A surface that mixes lysines and arginines with exposed nonpolar side chains poses a double problem: a binder must cover the greasy groups without stranding the charges away from water. Such a site lies on the helices and adjoining loops of small ribosomal subunit protein bS20 from a candidate division Zixibacteria bacterium, targeted here by a 122-residue nanobody. All structures and binding effects described are computed predictions, not experimental findings.

Target sequence: MPQHKSAIKRMKTSRLARQRNKRVKTSIRSALKTFNSEKNPENLKTVAKVLDKAALKNVIHKNKAARLKSRLAKTVASQTK

Starting nanobody: QVQLQESGGGLVQAGGSLRLSCAASGTDFFILPSGWYRQAPGKEREFVATIDLLGKTKYADSVKGRFTISRDNAKNTVYLQMNSLKPEDTAVYYCAVEALVFDDPISLQDYWGQGTQVTVSS

Predicted structure:
Amino acid sequence: MPQHKSAIKRMKTSRLARQRNKRVKTSIRSALKTFNSEKNPENLKTVAKVLDKAALKNVIHKNKAARLKSRLAKTVASQTK
Amino acid sequence: QVQLQESGGGLVQAGGSLRLSCAASGTDFFILPSGWYRQAPGKEREFVATIDLLGKTKYADSVKGRFTISRDNAKNTVYLQMNSLKPEDTAVYYCAVEALVFDDPISLQDYWGQGTQVTVSS
């Protein structure tokens, strides 16, 4: 009996995590699309915020998020000068 | 996953030209910098050219002035225009991209094509 309840809880928790991760991924796609069309400090800030949230939720590894933020920041720095 | 397909290789006479293409395909990816590398028989793979998100290009000294890298973002395709070819340019040419792939977790890594042979005869 307890094994069946634990399995049901794990399945529900796994599905909720997948739904949360899907929303996080959609936020990243959207922010990147906007940034790619207009590479400015406002849109960079939006991408960075979404990437930081994604790293906290383990949707992207923090080292990968940091590397991506750095590459995008170089793009903005080149244009504002 | 991202798959890269090179094309445009072949046999050409010294002084001739070739245009290599590298088409990226797959699901849920965002391409960052792209590049071309080459490997001659018995030698290590060497850098040829790169292009970044801004379209800023970089070239190996041995190909400067002869090769031009470009990108068509709408087609997810990177090109290498090779002019004034020399026998020393004979190699397998590989395209490589760094791509963000929306997996679980999201990955940021390098992807390589299978290579296309370029042979320059004297």

Numbering is sequential along each chain rather than by an antibody scheme. Each variant is made from, and compared with, the best design so far.

## Variant 1: D103G

Binder Asp103, in CDR3, makes a backbone hydrogen bond to target Lys25. In the D103G variant, predicted recognition of the target is poorer. No reliable binding geometry emerges, so contacts cannot explain the loss, and the starting design is retained.

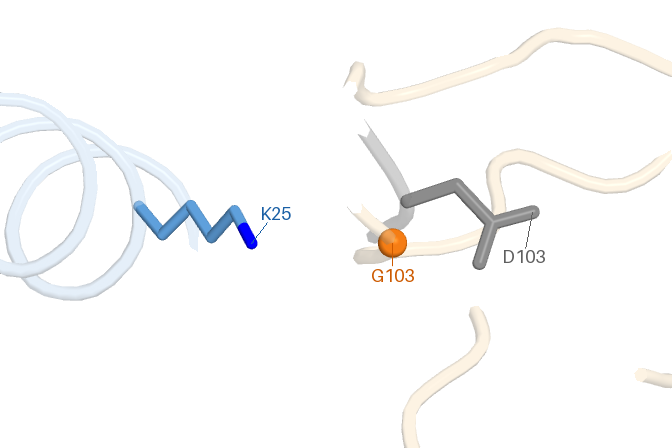
D103G beside target Lys25, with the old side chain in gray, the new in orange and target residues in blue. Throughout, dashed lines are the polar contacts of just the one model drawn; the discussion ignores those that don't recur across predictions.

## Variant 2: D28M, L32F, L54R, F102L

Binder Asp28 forms a salt bridge with target Arg29. Binder Leu32 meets target Leu68, Leu54 meets target Thr75 and Gln79, and Phe102 lies against target Lys25, Ile28 and Arg29. With these substitutions the modelled interaction loses strength, and the variant is dropped. Its placement is uncertain; losing an ion pair or an aromatic face could contribute.

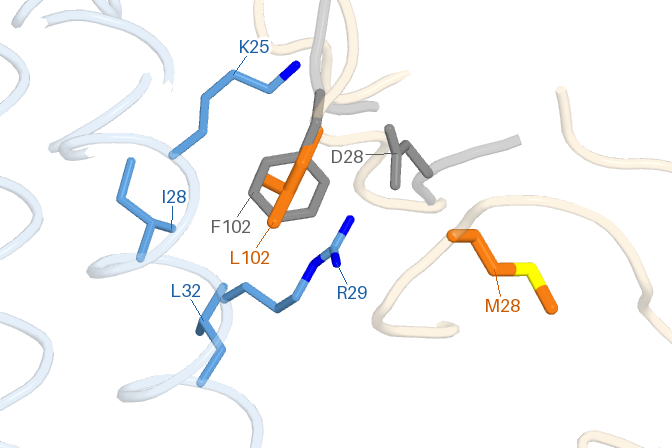
F102L and D28M with target Lys25, Ile28, Arg29 and Leu32.

## Variant 3: P33I, F102Y, D103V

Binder Pro33 grazes target Arg71, while binder Phe102 and Asp103 both engage target Lys25. The predicted effect of replacing them is a reduction in binding, so the starting design stands. The complex is poorly defined, and no single substitution can be blamed.

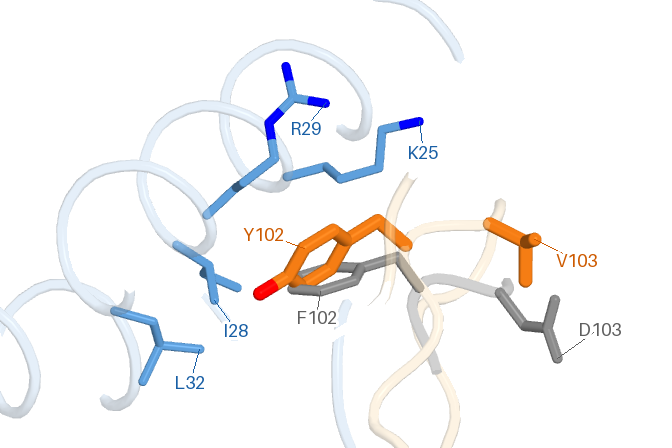
F102Y and D103V with target Lys25, Ile28, Arg29 and Leu32.

## Variant 4: L54R, L100N, L108K

Binder Leu54 contacts target Thr75 and Gln79, Leu100 covers target Leu68, and Leu108 rests on target Lys64 and Arg67, with a backbone hydrogen bond to the lysine. The modelled interface after these substitutions is plausibly less stable, and they are discarded. No dependable pose results. Exchanging leucines for polar groups may sacrifice packing, and the added cations may repel this basic surface.

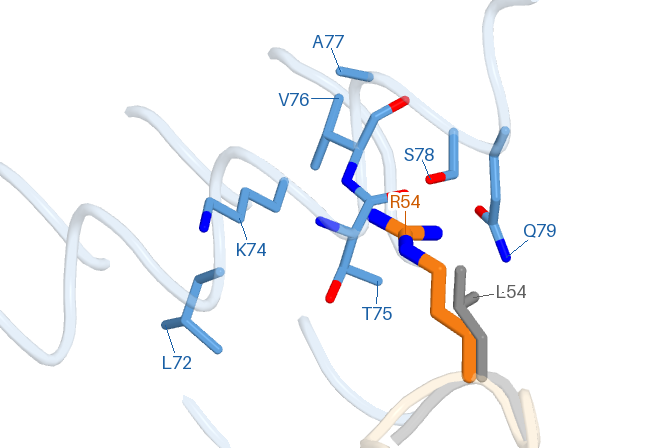
L54R overlaid on the earlier design's pose, near target Thr75, Ser78 and Gln79.

## Variant 5: L53Q, E98Q, I106Y

Binder Leu53 brushes target Leu72 and Thr75, and Glu98 forms salt bridges with target Arg67 and Arg71. Binder Ile106 contacts target Lys25, Val59 and Ile60, pairing backbones with Val59. Recognition by this variant is predicted to be poorer, and it is set aside. Its contacts are unresolved, although neutralizing Glu98 is one plausible cost.

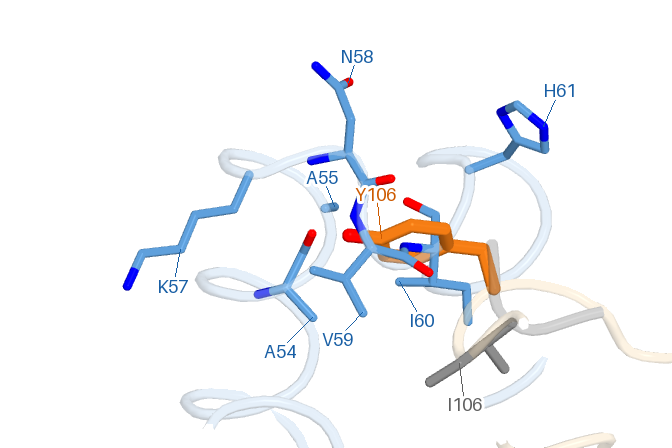
I106Y overlaid on the earlier design's pose, near target Val59, Ile60 and His61.

## Variant 6: K56R

Binder Lys56, in CDR2, has no persistent target contact. The K56R variant keeps about the predicted strength of the best design so far and is not adopted. The arginine touches target Ser78 and hydrogen-bonds to it, perhaps gaining little over the bonds both groups would otherwise make with water.

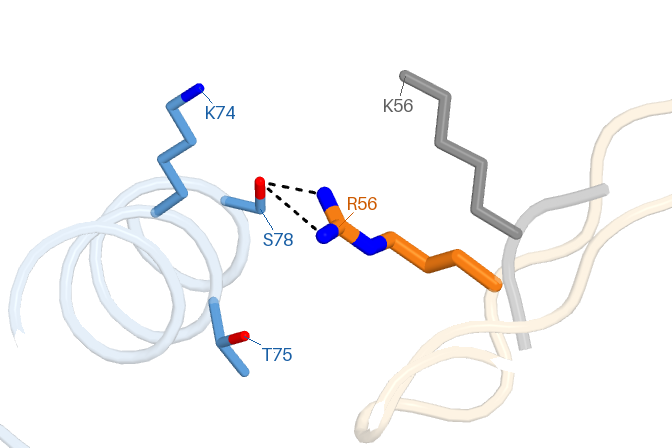
K56R with target Lys74, Thr75 and Ser78.

## Variant 7: L54Y

Binder Leu54, in CDR2, sits against target Thr75 and Gln79. The computed effect of L54Y on binding is an improvement, and it is carried forward. Tyrosine keeps those partners and also reaches target Lys39. Its larger ring probably supplies extra packing surface, with a hydroxyl that tolerates polar neighbors.

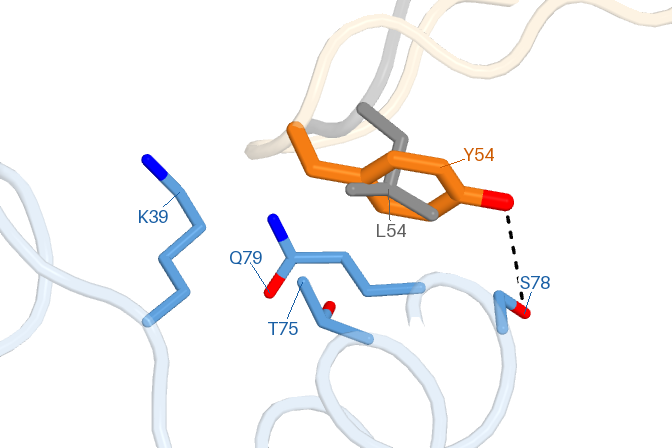
L54Y with target Lys39, Thr75, Ser78 and Gln79.

## Variant 8: S107D

Binder Ser107, in CDR3, makes no lasting contact with the target. After S107D the modelled interface is plausibly more stable, and the substitution is kept. The aspartate forms a salt bridge with target Lys64, which likely helps by giving a counter-charge to a lysine already covered by binder Leu108.

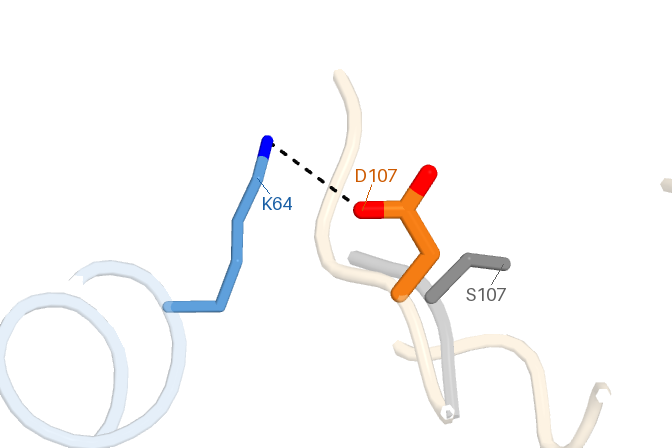
S107D with target Lys64.

## Variant 9: Y54G, P105M, I106V

Binder Tyr54 contacts target Lys39, Thr75 and Gln79, Pro105 meets target His61, and Ile106 lies on target Lys25, Val59 and Ile60. Predicted recognition is far better in this variant, which becomes the best design so far.

Binder Met105 spreads across target Val59, Ile60 and His61, while Val106 contacts target Ile28, Val59 and Ile60 and preserves the backbone pairing. Binder Gly54 only skims the tyrosine's former partners, but neighboring Leu53 now rests on target Phe35. Binder Asp104 trades its salt bridge with target Lys25 for a backbone hydrogen bond. A closer nonpolar fit may underlie the gain, though individual contributions cannot be separated.

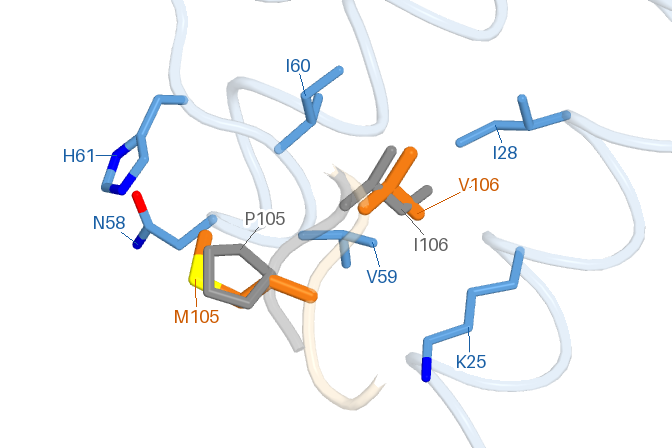
I106V and P105M with target Lys25, Ile28 and Asn58 through His61.

## Variant 10: L53Y

Binder Leu53 lies against target Phe35. With L53Y the predicted interaction loses strength, so leucine stays. Tyrosine retains target Phe35, adds target Asn36 and Leu72, and hydrogen-bonds to the asparagine. These richer contacts do not explain the loss; crowding or the cost of dehydrating the hydroxyl might.

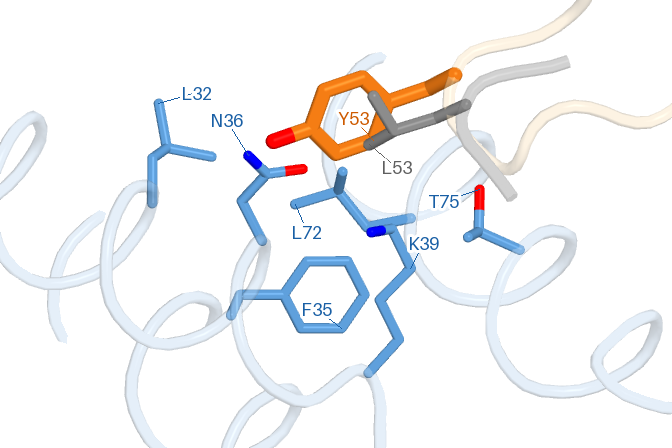
L53Y with target Phe35, Asn36, Leu72 and their neighbors.

## Variant 11: F102Q, M105I, V106F

Binder Phe102 covers target Lys25, Ile28 and Arg29, while binder Met105 and Val106 hold the target loop around Val59 and Ile60. The expected effect on binding is a large reduction, and the variant is rejected. It cannot be placed with confidence. Glutamine may forfeit the ring's packing, and phenylalanine may be too bulky at binder position 106.

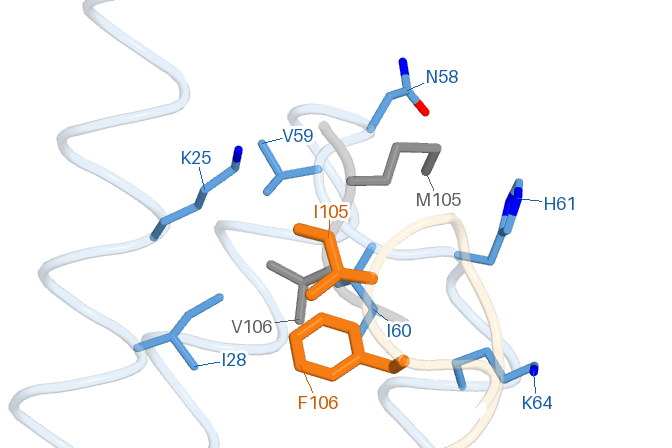
V106F and M105I overlaid on the earlier design's pose, near target Ile28, Val59, Ile60 and His61.

## Variant 12: L32M, G54T, D107E

Binder Leu32 contacts target Leu68, Gly54 skims target Lys39, Thr75 and Gln79, and Asp107 pairs with target Lys64. The modelled interface after these substitutions is plausibly much less stable, and none is kept. Binder Met32 and Glu107 retain the old partners and Thr54 settles on target Thr75 and Gln79, but binder Leu53 loses target Phe35. That loss may matter, though the responsible substitution is unknown.

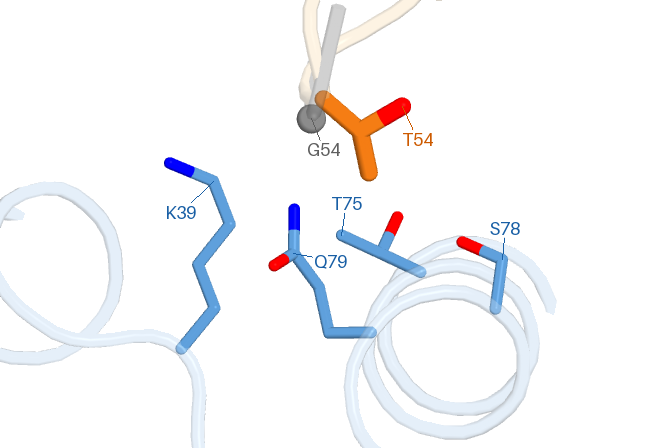
G54T with target Lys39, Thr75, Ser78 and Gln79.

## Variant 13: D28Y, L53V, F102Y

Binder Asp28 pairs with target Arg29, Leu53 meets target Phe35, and Phe102 covers target Lys25, Ile28 and Arg29. Predicted recognition is far poorer, and the variant is dropped. No trustworthy geometry is available, but removing the charge and shortening the leucine are both possible causes.

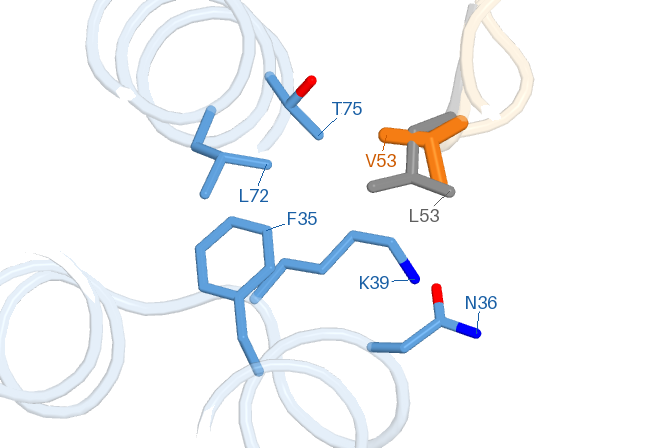
L53V overlaid on the earlier design's pose, near target Phe35, Asn36 and Lys39.

## Variant 14: P33G, D103G, Q109D, D110T

Binder Pro33 grazes target Arg71, and Asp103 makes its backbone hydrogen bond to target Lys25; binder Gln109 and Asp110 have no steady partners. The computed interaction gains strength, and all four substitutions are carried forward.

Binder Gly103 keeps the backbone bond, Gly33 makes no regular contact, and Asp109 and Thr110 lightly touch target Arg67. Such faint changes do not account for the gain. Because D103G alone is unfavorable in the starting design, its effect may depend on context or be outweighed here.

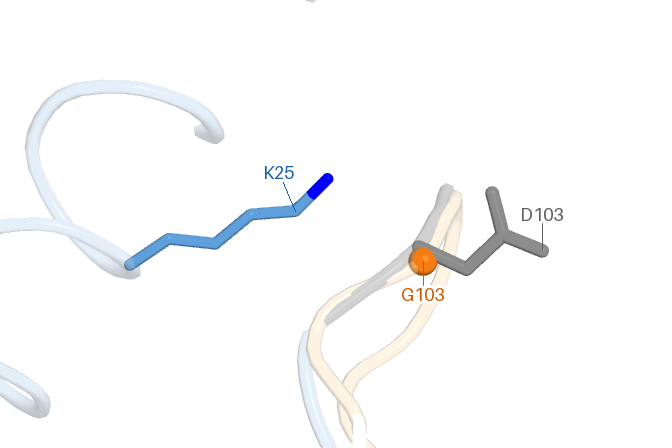
D103G with target Lys25.

## Variant 15: M105K

Binder Met105 spans target Val59, Ile60 and His61. The predicted effect of M105K is roughly neutral, and methionine is retained. Lysine lies along target Asn58 and Val59, while binder Asp104 loses its backbone bond to target Lys25. The lysine's long hydrocarbon stem may replace some of methionine's packing.

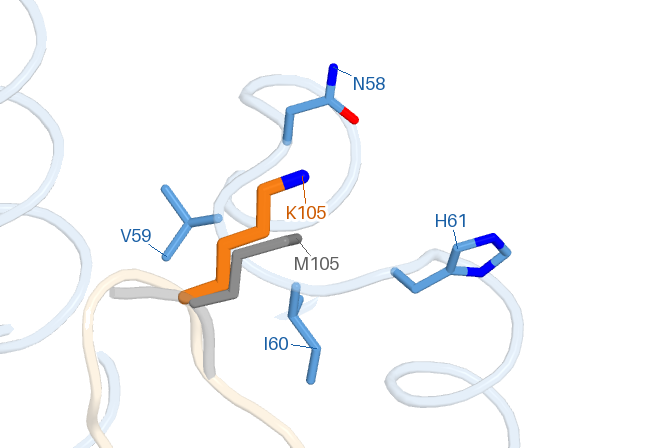
M105K with target Asn58, Val59, Ile60 and His61.

## Variant 16: L53F, G103D, M105D, V106I

Binder Leu53 now contacts target Phe35 and Lys39, Gly103 bonds to target Lys25, and Met105 spans target Val59 through His61. Binder Val106 meets target Lys25 and Ile60 and pairs backbones with Val59. The modelled interface after these substitutions is plausibly far less stable, and they are discarded.

Binder Phe53 adds target Asn36, Leu72 and Thr75, and binder Asp103 and Ile106 keep their backbone bonds, but Asp105 scarcely reaches the target loop. Lost packing there, or an oversized ring at binder position 53, could be responsible.

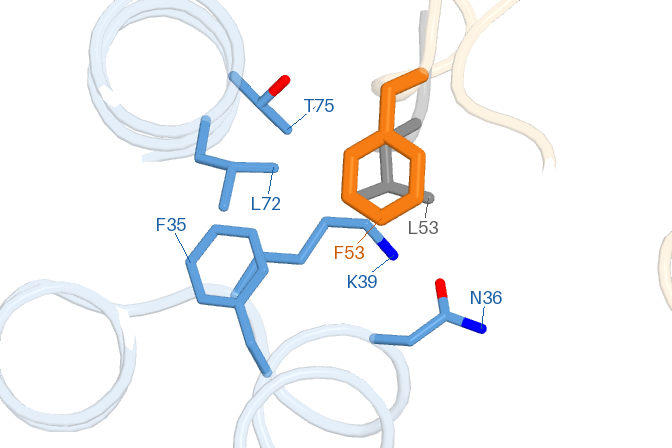
L53F with target Phe35, Asn36, Lys39, Leu72 and Thr75.

## The resulting design and the target's preferences

The best design overall is variant 14, predicted to bind far better than the starting nanobody. It carries P33G, L54G, D103G, P105M, I106V, S107D, Q109D and D110T.

Final sequence: QVQLQESGGGLVQAGGSLRLSCAASGTDFFILGSGWYRQAPGKEREFVATIDLGGKTKYADSVKGRFTISRDNAKNTVYLQMNSLKPEDTAVYYCAVEALVFGDMVDLDTYWGQGTQVTVSS

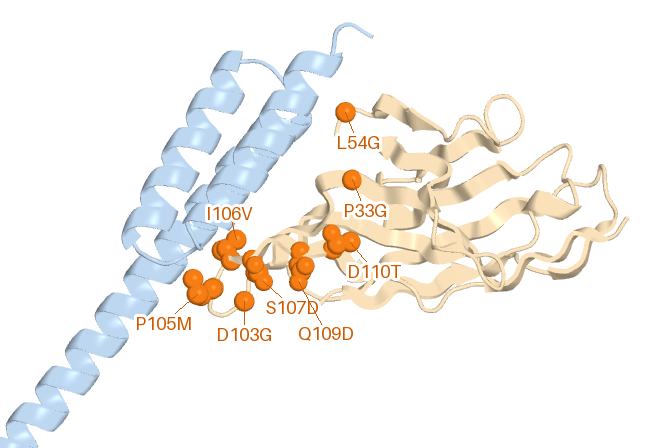
The final complex, with the target in pale blue, the binder in pale orange and side chains that differ from the start as orange spheres.

The predictions favor nonpolar packing flanked by well-placed carboxylates, mostly from CDR3. In the confidently modelled final interface, binder Asp28 pairs with target Arg29, Glu98 with target Arg67 and Arg71, and Asp107 with target Lys64; only the last is tested alone. Binder Phe102 lays an aromatic ring over target Lys25, Ile28 and Arg29, and binder Phe30 meets target Leu32 and Asn36. Binder leucines 32, 100 and 108 gather around target Leu68.

The target loop from Val59 to His61 appears to suit a long, flexible side chain at binder position 105 and a compact aliphatic one at 106. Backbone hydrogen bonds at binder positions 103, 104, 106 and 108 help secure CDR3. In CDR2, the favored arrangement is Leu53 against target Phe35 with glycine beside it, although tyrosine at binder position 54 helps in an earlier background.

The predictions argue against aromatic rings at binder position 53 and, on the weaker evidence of combined substitutions, against replacing Phe102, removing the paired acids, making the CDR3 leucines polar or putting aspartate at 105. Added contacts alone do not ensure stronger predicted binding.